Scientist: The surface our 79-residue minibinder covers is a run of strands with both greasy and positively charged side chains, bordered by a loop on one side and lysine- and arginine-bearing helices on the other. It belongs to a DUF922 domain-containing Zn-dependent protease from Hyphomicrobiales. Here are the two chains.
Target: MGLLAGLLFLGGWTVKGTEVTERYYPIAGRSHAELLASVKRHGPRGGSAYGIGFIDFFPGYRFETKSGACRIRDADVGLRIALKLPQWKGPDDAPRSVKRLAARFERAIRAHEFQHVKIAKRHARRMAQALSRMRAEDNCWILRRKANELIARHKKEHLGSQRAFDNRTRKGIKRLL
Starting binder: MFDKERYSPAVRKLAEELSEEEIERLAEKSAGFSPRLSGLLFALQVEQIRVDPGAFDASGGPADYTEEDAAALRRALAE

Here is the predicted structure of the unmutated complex.
């Protein structure tokens, strides 16, 4: 009786699917040197990074009790992501070569930061699939503990993937300017 | 303008106390964080990059956090 299918939401306060919020820092200049100086002055982490992103996972599921066994149902993993990206602020009459360099920089940094989003989405999908495939347990508290451990393992793997991506791409990003 | 009720006093104090390096250390440890603690860390990270304070949507975020949540994050940092 008190063993009815449990409705339990872990994380996922308001986030289903992927929510990406973009914020911008200004870049400007009339020369390559001025553009680089602007990026260094205004960029994230005191100018040592050209873009940055932060990611939060929102796993959710419910318990279903059937024939004395507890199982996870309706597993989903939402994402909330915040990005900080460069945005050209002028001047409009800067040399065409400088404006083209700034546009290429904007596009390249945006593409790089959206690879972080792609990586996060891959791990969110893997986590949801792993939750959905968990074996039934005789006790929902045991299942909850194991689900929490699984979530933590997937978050750790995600952090490792993000770090590896940045390590592989660091030199190419630095060469953009 | 950002609604001042979007950040509890506990979150504002914590954001003032923690350095960028300390927040990065927390991020390295964050895989085992509860949803509330992960959300608090996310709010602090977003605070670091905010150029326009009115743009952050704190639905279910910083305004809901208490001194106990801040203390939990401080403990995680010390570990």
């Amino acid at each position: 009786m008190g063993l009815l299918a449990g409705l339990l939401f872990l994380g996922g306060w308001t986030v289903k699917g992927t929510e990406v919020t973009e914020r911008y820092y200004p870049i400007a200049g009339r020369s390559h040197a001025e553009l680089l100086a602007s990026v260094k002055r205004h960029g994230p982490r005191g100018g040592s990074a050209y873009g940055i992103g932060f990611i939060d996972f929102f796993p959710g599921y419910r318990f279903e009790t059937k024939s004395g066994a507890c199982r996870i149902r309706d597993a989903d993993v939402g994402l909330r992501i915040a990005l900080k990206l460069p945005q050209w602020k002028g001047p409009d009459d800067a040399p065409r070569s400088v404006k083209r360099l700034a546009a290429r920089f904007e596009r390249a940094i945006r593409a790089h930061e959206f690879q972080h989003v792609k990586i996060a989405k891959r791990h969110a999908r893997r986590m949801a699939q792993a939750l959905s495939r968990m074996r039934a347990e005789d006790n929902c508290w045991i299942l909850r503990r194991k689900a929490n451990e699984l979530i933590a393992r997937h978050k750790k793997e995600h952090l490792g993937s993000q770090r590896a991506f940045d390590n592989r791409t660091r030199k190419g990003i630095k060469r953009l300017l | 303008m950002f609604d001042k009720e979007r950040y509890s006093p506990a979150v504002r104090k914590l954001a003032e106390e923690l350095s960028e390096e300390e927040i990065e250390r927390l991020a390295e440890k964050s895989a085992g964080f509860s949803p509330r603690l992960s959300g608090l860390l996310f709010a602090l990270q977003v605070e670091q990059i905010r150029v326009d304070p009115g743009a952050f949507d704190a639905s279910g975020g910083p305004a809901d956090y208490t001194e106990e949540d801040a203390a939990a994050l401080r403990r995680a940092l010390a570990e």
What holds them together at the outset?

Colleague: Binder F42, on helix 3, sits at the center, against target F54, I55, D56, R80, I81 and A82. Nearby, I49 packs on target F54 and K84 and makes a backbone hydrogen bond to K84, while Q45 also rests on F54. On helix 2, binder E20 and E24 both form salt bridges with target R45. At the helical edge, binder A31 packs on K155 and K156, and S38 hydrogen-bonds to K155. Everything here, poses and outcomes alike, is a computed prediction; no assay stands behind it.

Scientist: Can I order F42D without worrying about losing binding?

Colleague: No, predicted binding drops by a large margin, so the parent sequence stays as it is. F42 fills the greasy center of the interface. With D42 the model no longer settles on a dependable pose, probably because a small, charged side chain is a poor replacement for an aromatic ring there.

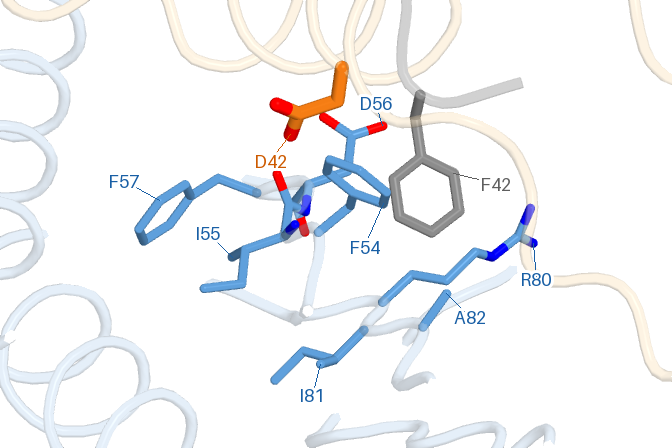
F42D laid onto the earlier design's pose, old side chain gray and new one orange, with target F54, I55, D56, F57, R80, I81 and A82 in blue. Only one of the repeated predictions is pictured each time, with dashes for its possible hydrogen bonds; the discussion ignores those that don't recur across predictions.

Scientist: Next, helix 2. Would S30H strengthen how the binder grips the target?

Colleague: No, it is predicted to weaken the grip greatly, and the parent sequence is unchanged. S30 makes only slight contact with target L159. The H30 variant has no reliable pose, perhaps because a bulkier polar side chain fits poorly beside that leucine.

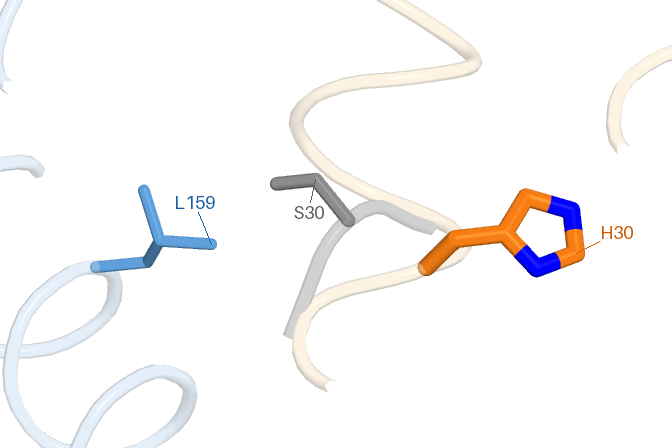
Close-up of S30H with target L159.

Scientist: Same position, different chemistry. Is this binder improved by S30E?

Colleague: It appears not; predicted binding worsens, though less severely than with histidine. The parent sequence keeps S30. Again the light touch on target L159 gives way to an uncertain pose. Glutamate is also larger than serine, and its charge gains nothing from a leucine, which may be the trouble.

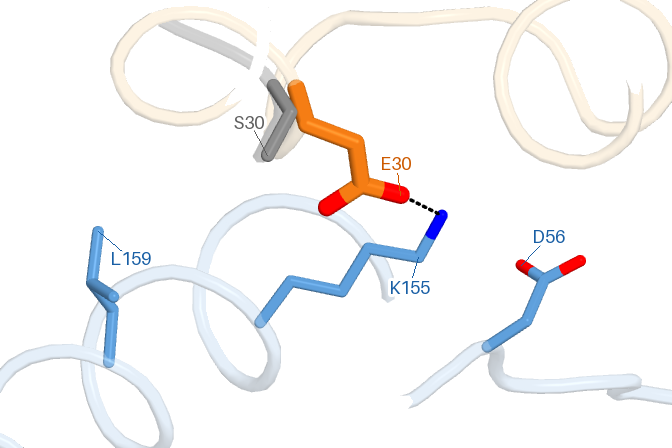
Close-up of S30E with target D56, K155 and L159.

Scientist: Can you tell me whether A31G, in the loop after helix 2, improves or worsens binding to the target?

Colleague: It worsens it, according to the prediction, and A31 stays. In the parent sequence A31 packs on target K155 and K156. Glycine has no side chain to do that, a likely reason the modelled pose becomes unreliable.

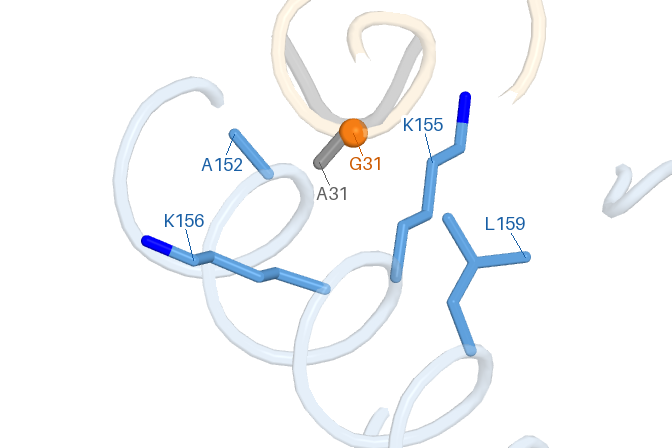
Close-up of A31G with target A152, K155, K156 and L159.

Scientist: Can I order E20I without worrying about losing binding?

Colleague: No, a large loss is predicted, and the parent sequence carries on with E20. That glutamate packs on target R45 and pairs with its charge. Isoleucine can't form a salt bridge, which probably contributes to the loss of a trustworthy pose.

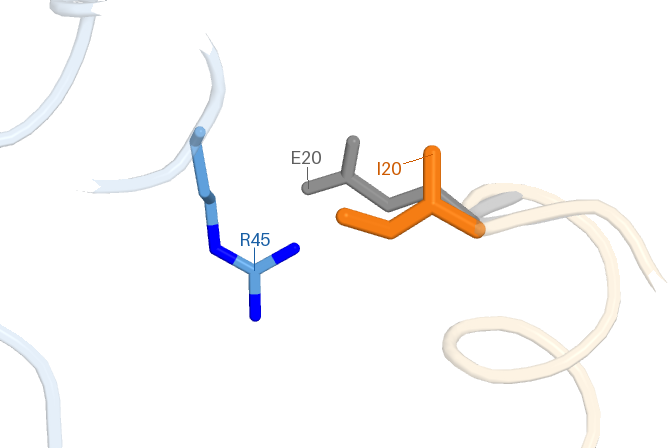
E20I laid onto the earlier design's pose, with target R45.

Scientist: Back to the center of helix 3. Would F42I strengthen how the binder grips the target?

Colleague: No, the predicted grip is much weaker, and F42 remains. Isoleucine is still greasy, yet the model can't place this variant with confidence either. Being hydrophobic seems not to be enough here; the size and flatness of the aromatic ring may matter against target F54 and its neighbors.

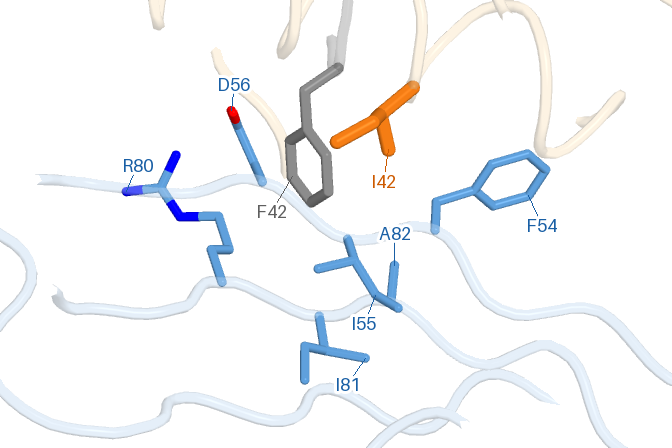
Close-up of F42I with target F54, I55, D56, R80, I81 and A82.

Scientist: Is this binder improved by A55E, on helix 4?

Colleague: It appears so: predicted binding is plainly better, and A55E joins the parent sequence. A55 has no lasting contact with the target, whereas E55 comes lightly against target R23. Its neighbors also gain, with binder F56 now packing on R23 and P62 on target W13. A negative charge near an arginine is a plausible source of the benefit.

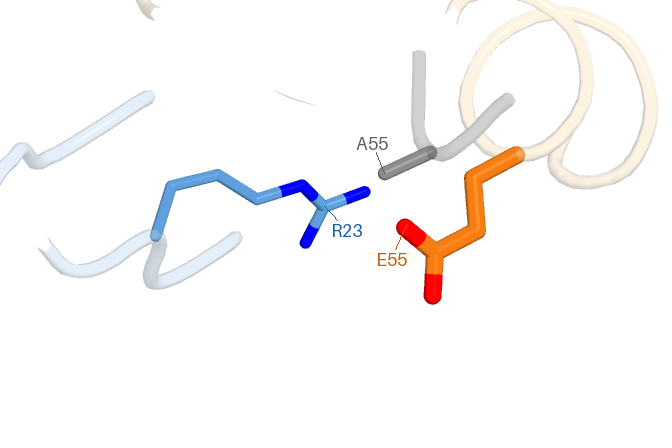
Close-up of A55E with target R23.

Scientist: Can you tell me whether A58F, further along helix 4, improves or worsens binding to the target?

Colleague: It worsens it, by prediction, so A58 is retained. F58 only grazes target R80, where A58 had no steady contact. Binder E55 even gains a salt bridge with target R23. The contacts alone don't explain the poorer result.

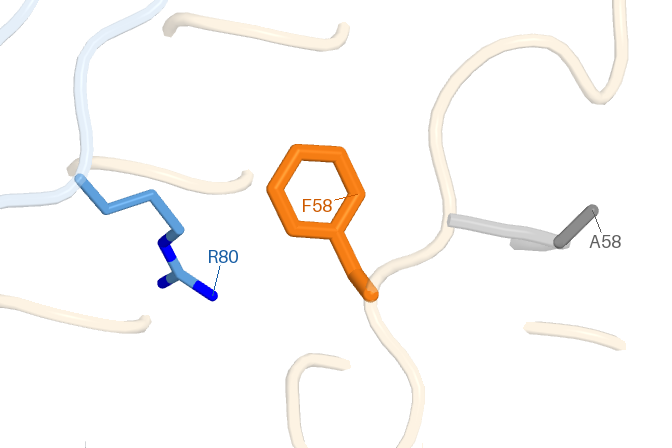
A58F with the old binder laid onto the new pose, and target R80.

Scientist: Can I order P35Q, on helix 3, without worrying about losing binding?

Colleague: Yes, binding is predicted to hold steady, but with no real gain the parent sequence keeps P35. The contacts do change. P35 has no steady partner, while the Q35 side chain hydrogen-bonds to the backbone of target F57 and packs on F58. Binder G60 also adds a backbone hydrogen bond to R80. New contacts don't always bring a better prediction.

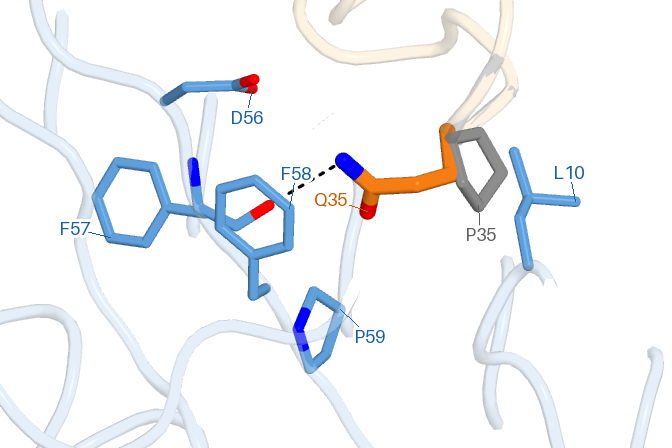
Close-up of P35Q with target L10, D56, F57, F58 and P59.

Scientist: This trial combines four substitutions: G32P and V51L in loops, I49M on helix 3 and F56Y on helix 4. Would they strengthen how the binder grips the target?

Colleague: No, together they are predicted to weaken it greatly, and none is carried forward. In the parent sequence G32 lightly touches target A152, I49 packs on F54 and K84, F56 packs on R23, and V51 has no steady contact. No dependable pose survives the set. The trial can't say which substitution is to blame.

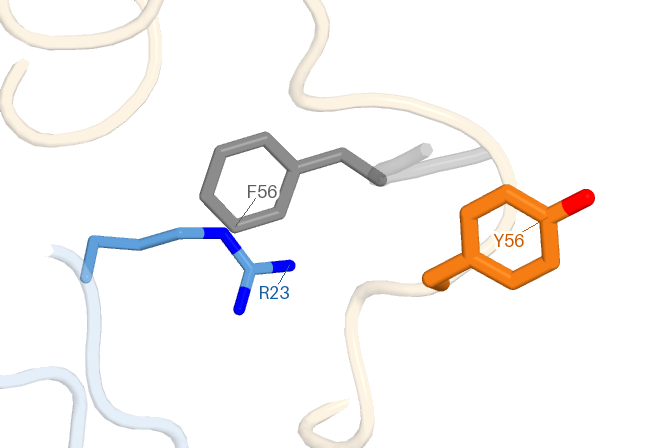
F56Y laid onto the earlier design's pose, with target R23.

Scientist: Is this binder improved by A27Q, on helix 2?

Colleague: It appears not; predicted binding is far worse, and A27 stays. This alanine only brushes target L159. Replacing it with a longer, polar side chain leaves the pose uncertain, possibly for lack of room or of a suitable partner beside the leucine.

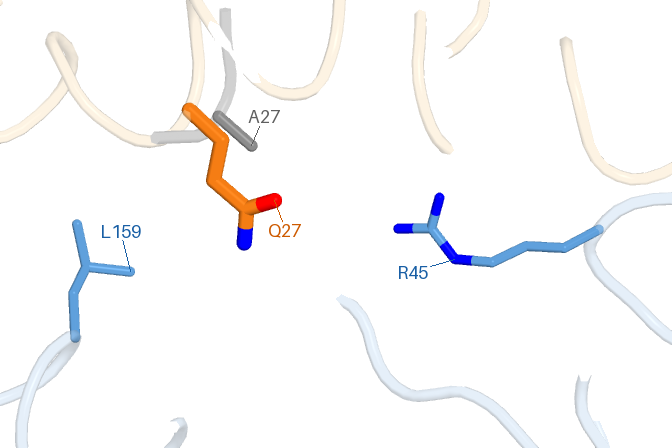
Close-up of A27Q with target R45 and L159.

Scientist: Another combined trial: E22D and E28D on helix 2, P35Q on helix 3, and D57S on helix 4. Can you tell me whether the set improves or worsens binding to the target?

Colleague: It improves it, the model predicts, and all four enter the parent sequence. D28 forms a salt bridge with target R163, where E28 made only slight contact. Q35 again hydrogen-bonds to the backbone of F57 and packs on F58, and binder E55 now pairs with target R23. Positions 22 and 57 have no steady contact before or after. P35Q alone was neutral in a slightly different parent, so the gain can't be pinned on any one substitution.

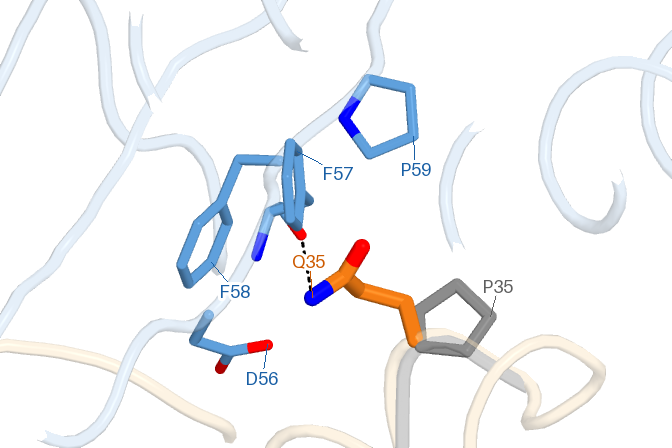
Close-up of P35Q with target D56, F57, F58 and P59.

Scientist: Can I order V51I, in the loop after helix 3, without worrying about losing binding?

Colleague: Yes, binding is predicted to improve, and V51I is carried forward. V51 has no steady contact, while I51 packs on target R23, perhaps because it is slightly larger. Binder F56 gains a backbone hydrogen bond to R80, though I49 stops packing on K84.

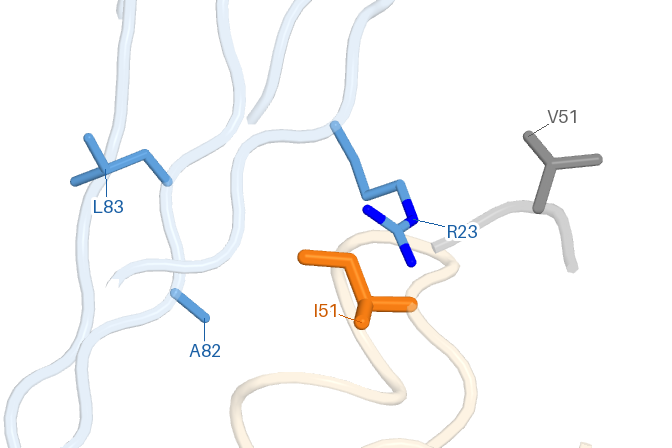
V51I with the old binder laid onto the new pose, and target R23, A82 and L83.

Scientist: Would F42K strengthen how the binder grips the target?

Colleague: No, the predicted grip weakens greatly, and F42 stays. It still packs on target F54, I55, D56, R80 and A82, and the lysine variant has no reliable pose. A positive charge placed among greasy residues and near R80 is a likely problem, whatever D56 might offer.

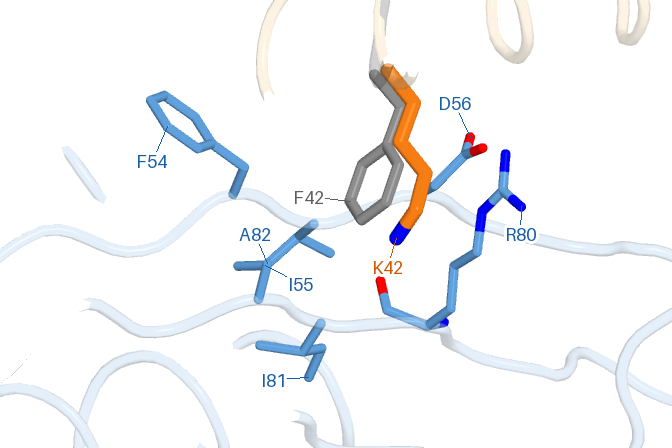
F42K laid onto the earlier design's pose, with target F54, I55, D56, R80, I81 and A82.

Scientist: Then a larger aromatic. Is this binder improved by F42W?

Colleague: It appears not; predicted binding worsens, though less than with lysine, and the parent sequence keeps F42. W42 still packs on target F54, D56 and R80 but loses I55 and A82. Binder I49 regains K84, while F56 loses its backbone hydrogen bond to R80. Tryptophan's extra bulk probably fits this site less well.

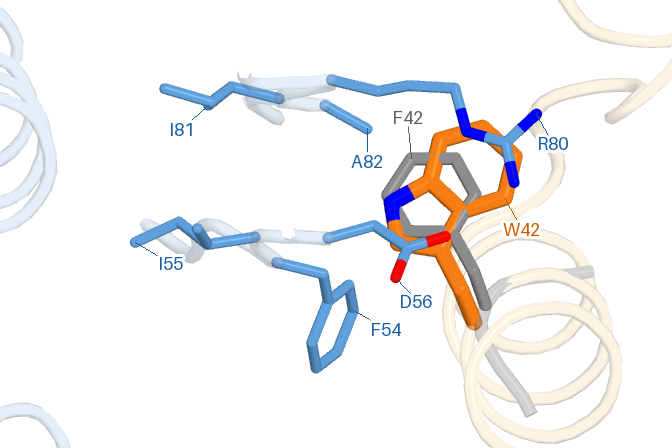
Close-up of F42W with target F54, I55, D56, R80, I81 and A82.

Scientist: Can you tell me whether I49V, on helix 3, improves or worsens binding to the target?

Colleague: It worsens it, and by a lot, in the prediction, so I49 remains. Oddly, V49 keeps the same listed contacts: packing on target I52 and F54, and the backbone hydrogen bond to K84. The losses lie elsewhere, as Q35 leaves W13 and F56 leaves R80, while I51 picks up K84. Valine's smaller size may shift the fit, but the contacts don't settle it.

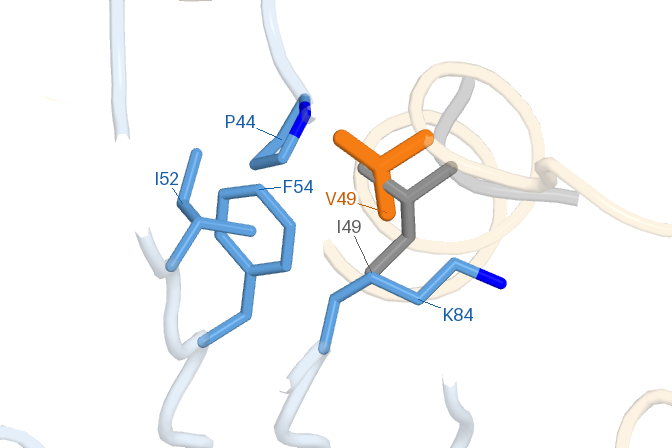
Close-up of I49V with target P44, I52, F54 and K84.

Scientist: Four at once again: E20T on helix 2, F42Y on helix 3, E55D on helix 4 and P62G in a loop. Can I order them without worrying about losing binding?

Colleague: No, a large drop is predicted, and the parent sequence takes none of them. Before the change, E20 barely reaches target R45, F42 holds the center, E55 pairs with R23 and P62 packs on W13. The combined variant has no dependable pose, and the trial doesn't separate the four effects.

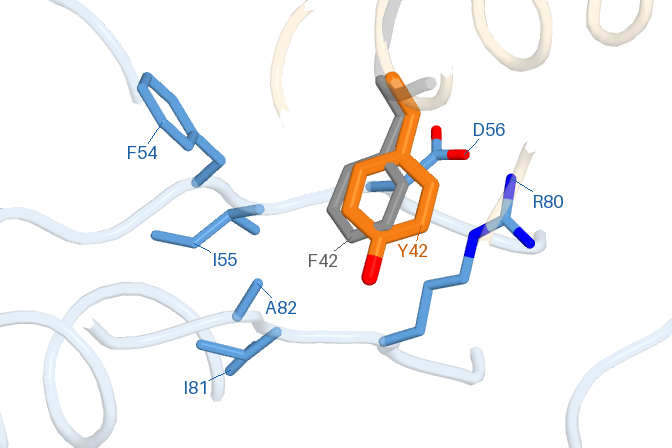
F42Y laid onto the earlier design's pose, with target F54, I55, D56, R80, I81 and A82.

Scientist: Would Q35N, on helix 3, strengthen how the binder grips the target?

Colleague: No, it is predicted to weaken the grip greatly, so Q35 is kept. Q35 packs on target W13 and F58 and hydrogen-bonds to the backbone of F57. N35 bonds to the backbone of P59 instead and loses both packing contacts, plausibly because it is shorter. Backbone hydrogen bonds from binder F56 and G60 to R80 vanish too, despite a new one from F33 to K155 and renewed packing of F42 on I81.

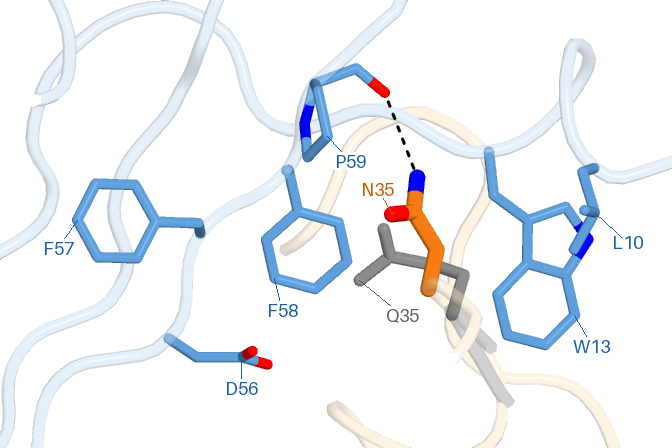
Close-up of Q35N with target L10, W13, D56, F57, F58 and P59.

Scientist: That covers every trial. Which sequence stands at the end?

Colleague: The one carrying A55E, E22D, E28D, P35Q, D57S and V51I. It is predicted to bind far better than the starting design, with a confidently modelled interface.
Final binder: MFDKERYSPAVRKLAEELSEEDIERLADKSAGFSQRLSGLLFALQVEQIRIDPGEFSASGGPADYTEEDAAALRRALAE

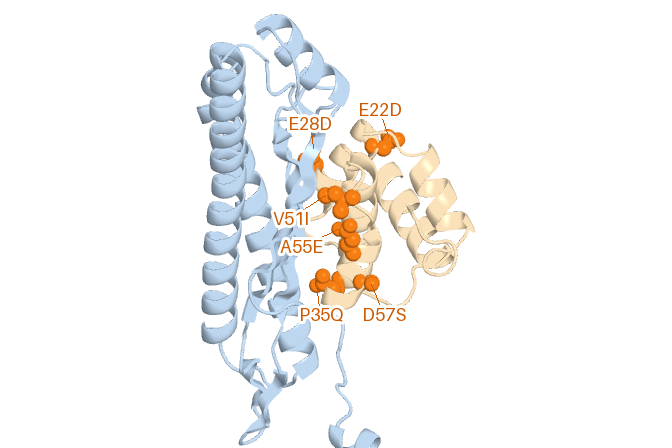
The whole final complex, target pale blue and binder pale orange, with side chains that differ from the start shown as orange spheres.

Scientist: So what does this target want from a binder?

Colleague: Above all, the predictions favor phenylalanine at binder position 42, against target F54, I55, D56, R80 and A82. Aspartate, lysine, isoleucine and tryptophan all do worse there, so avoid charge, loss of the ring, or extra bulk. Tyrosine was tried only in a losing combination, so it remains unresolved.

Beside it, keep isoleucine at 49, since even valine is predicted to cost a lot. At 51, isoleucine is favored over valine for packing on R23; leucine was never tested alone.

Target arginines favor acidic partners. E24 pairs with R45 and E55 with R23 in the final model. E20 barely touches R45 by then, but replacing it with isoleucine in the starting design was predicted to be very costly.

At 35, glutamine reaches W13, F57 and F58, and asparagine is a poor substitute once glutamine is in place. Glutamine's own contribution is less certain, as it was neutral alone and helpful only within a group. The same caution covers E22D, E28D and D57S.

Near L159 and the helix lysines, keep residues small: alanine at 27 and 31, serine at 30. Larger polar side chains at 27 and 30, or glycine at 31, are predicted to hurt. On helix 4, leave A58 small as well, because phenylalanine there adds contact but not predicted affinity.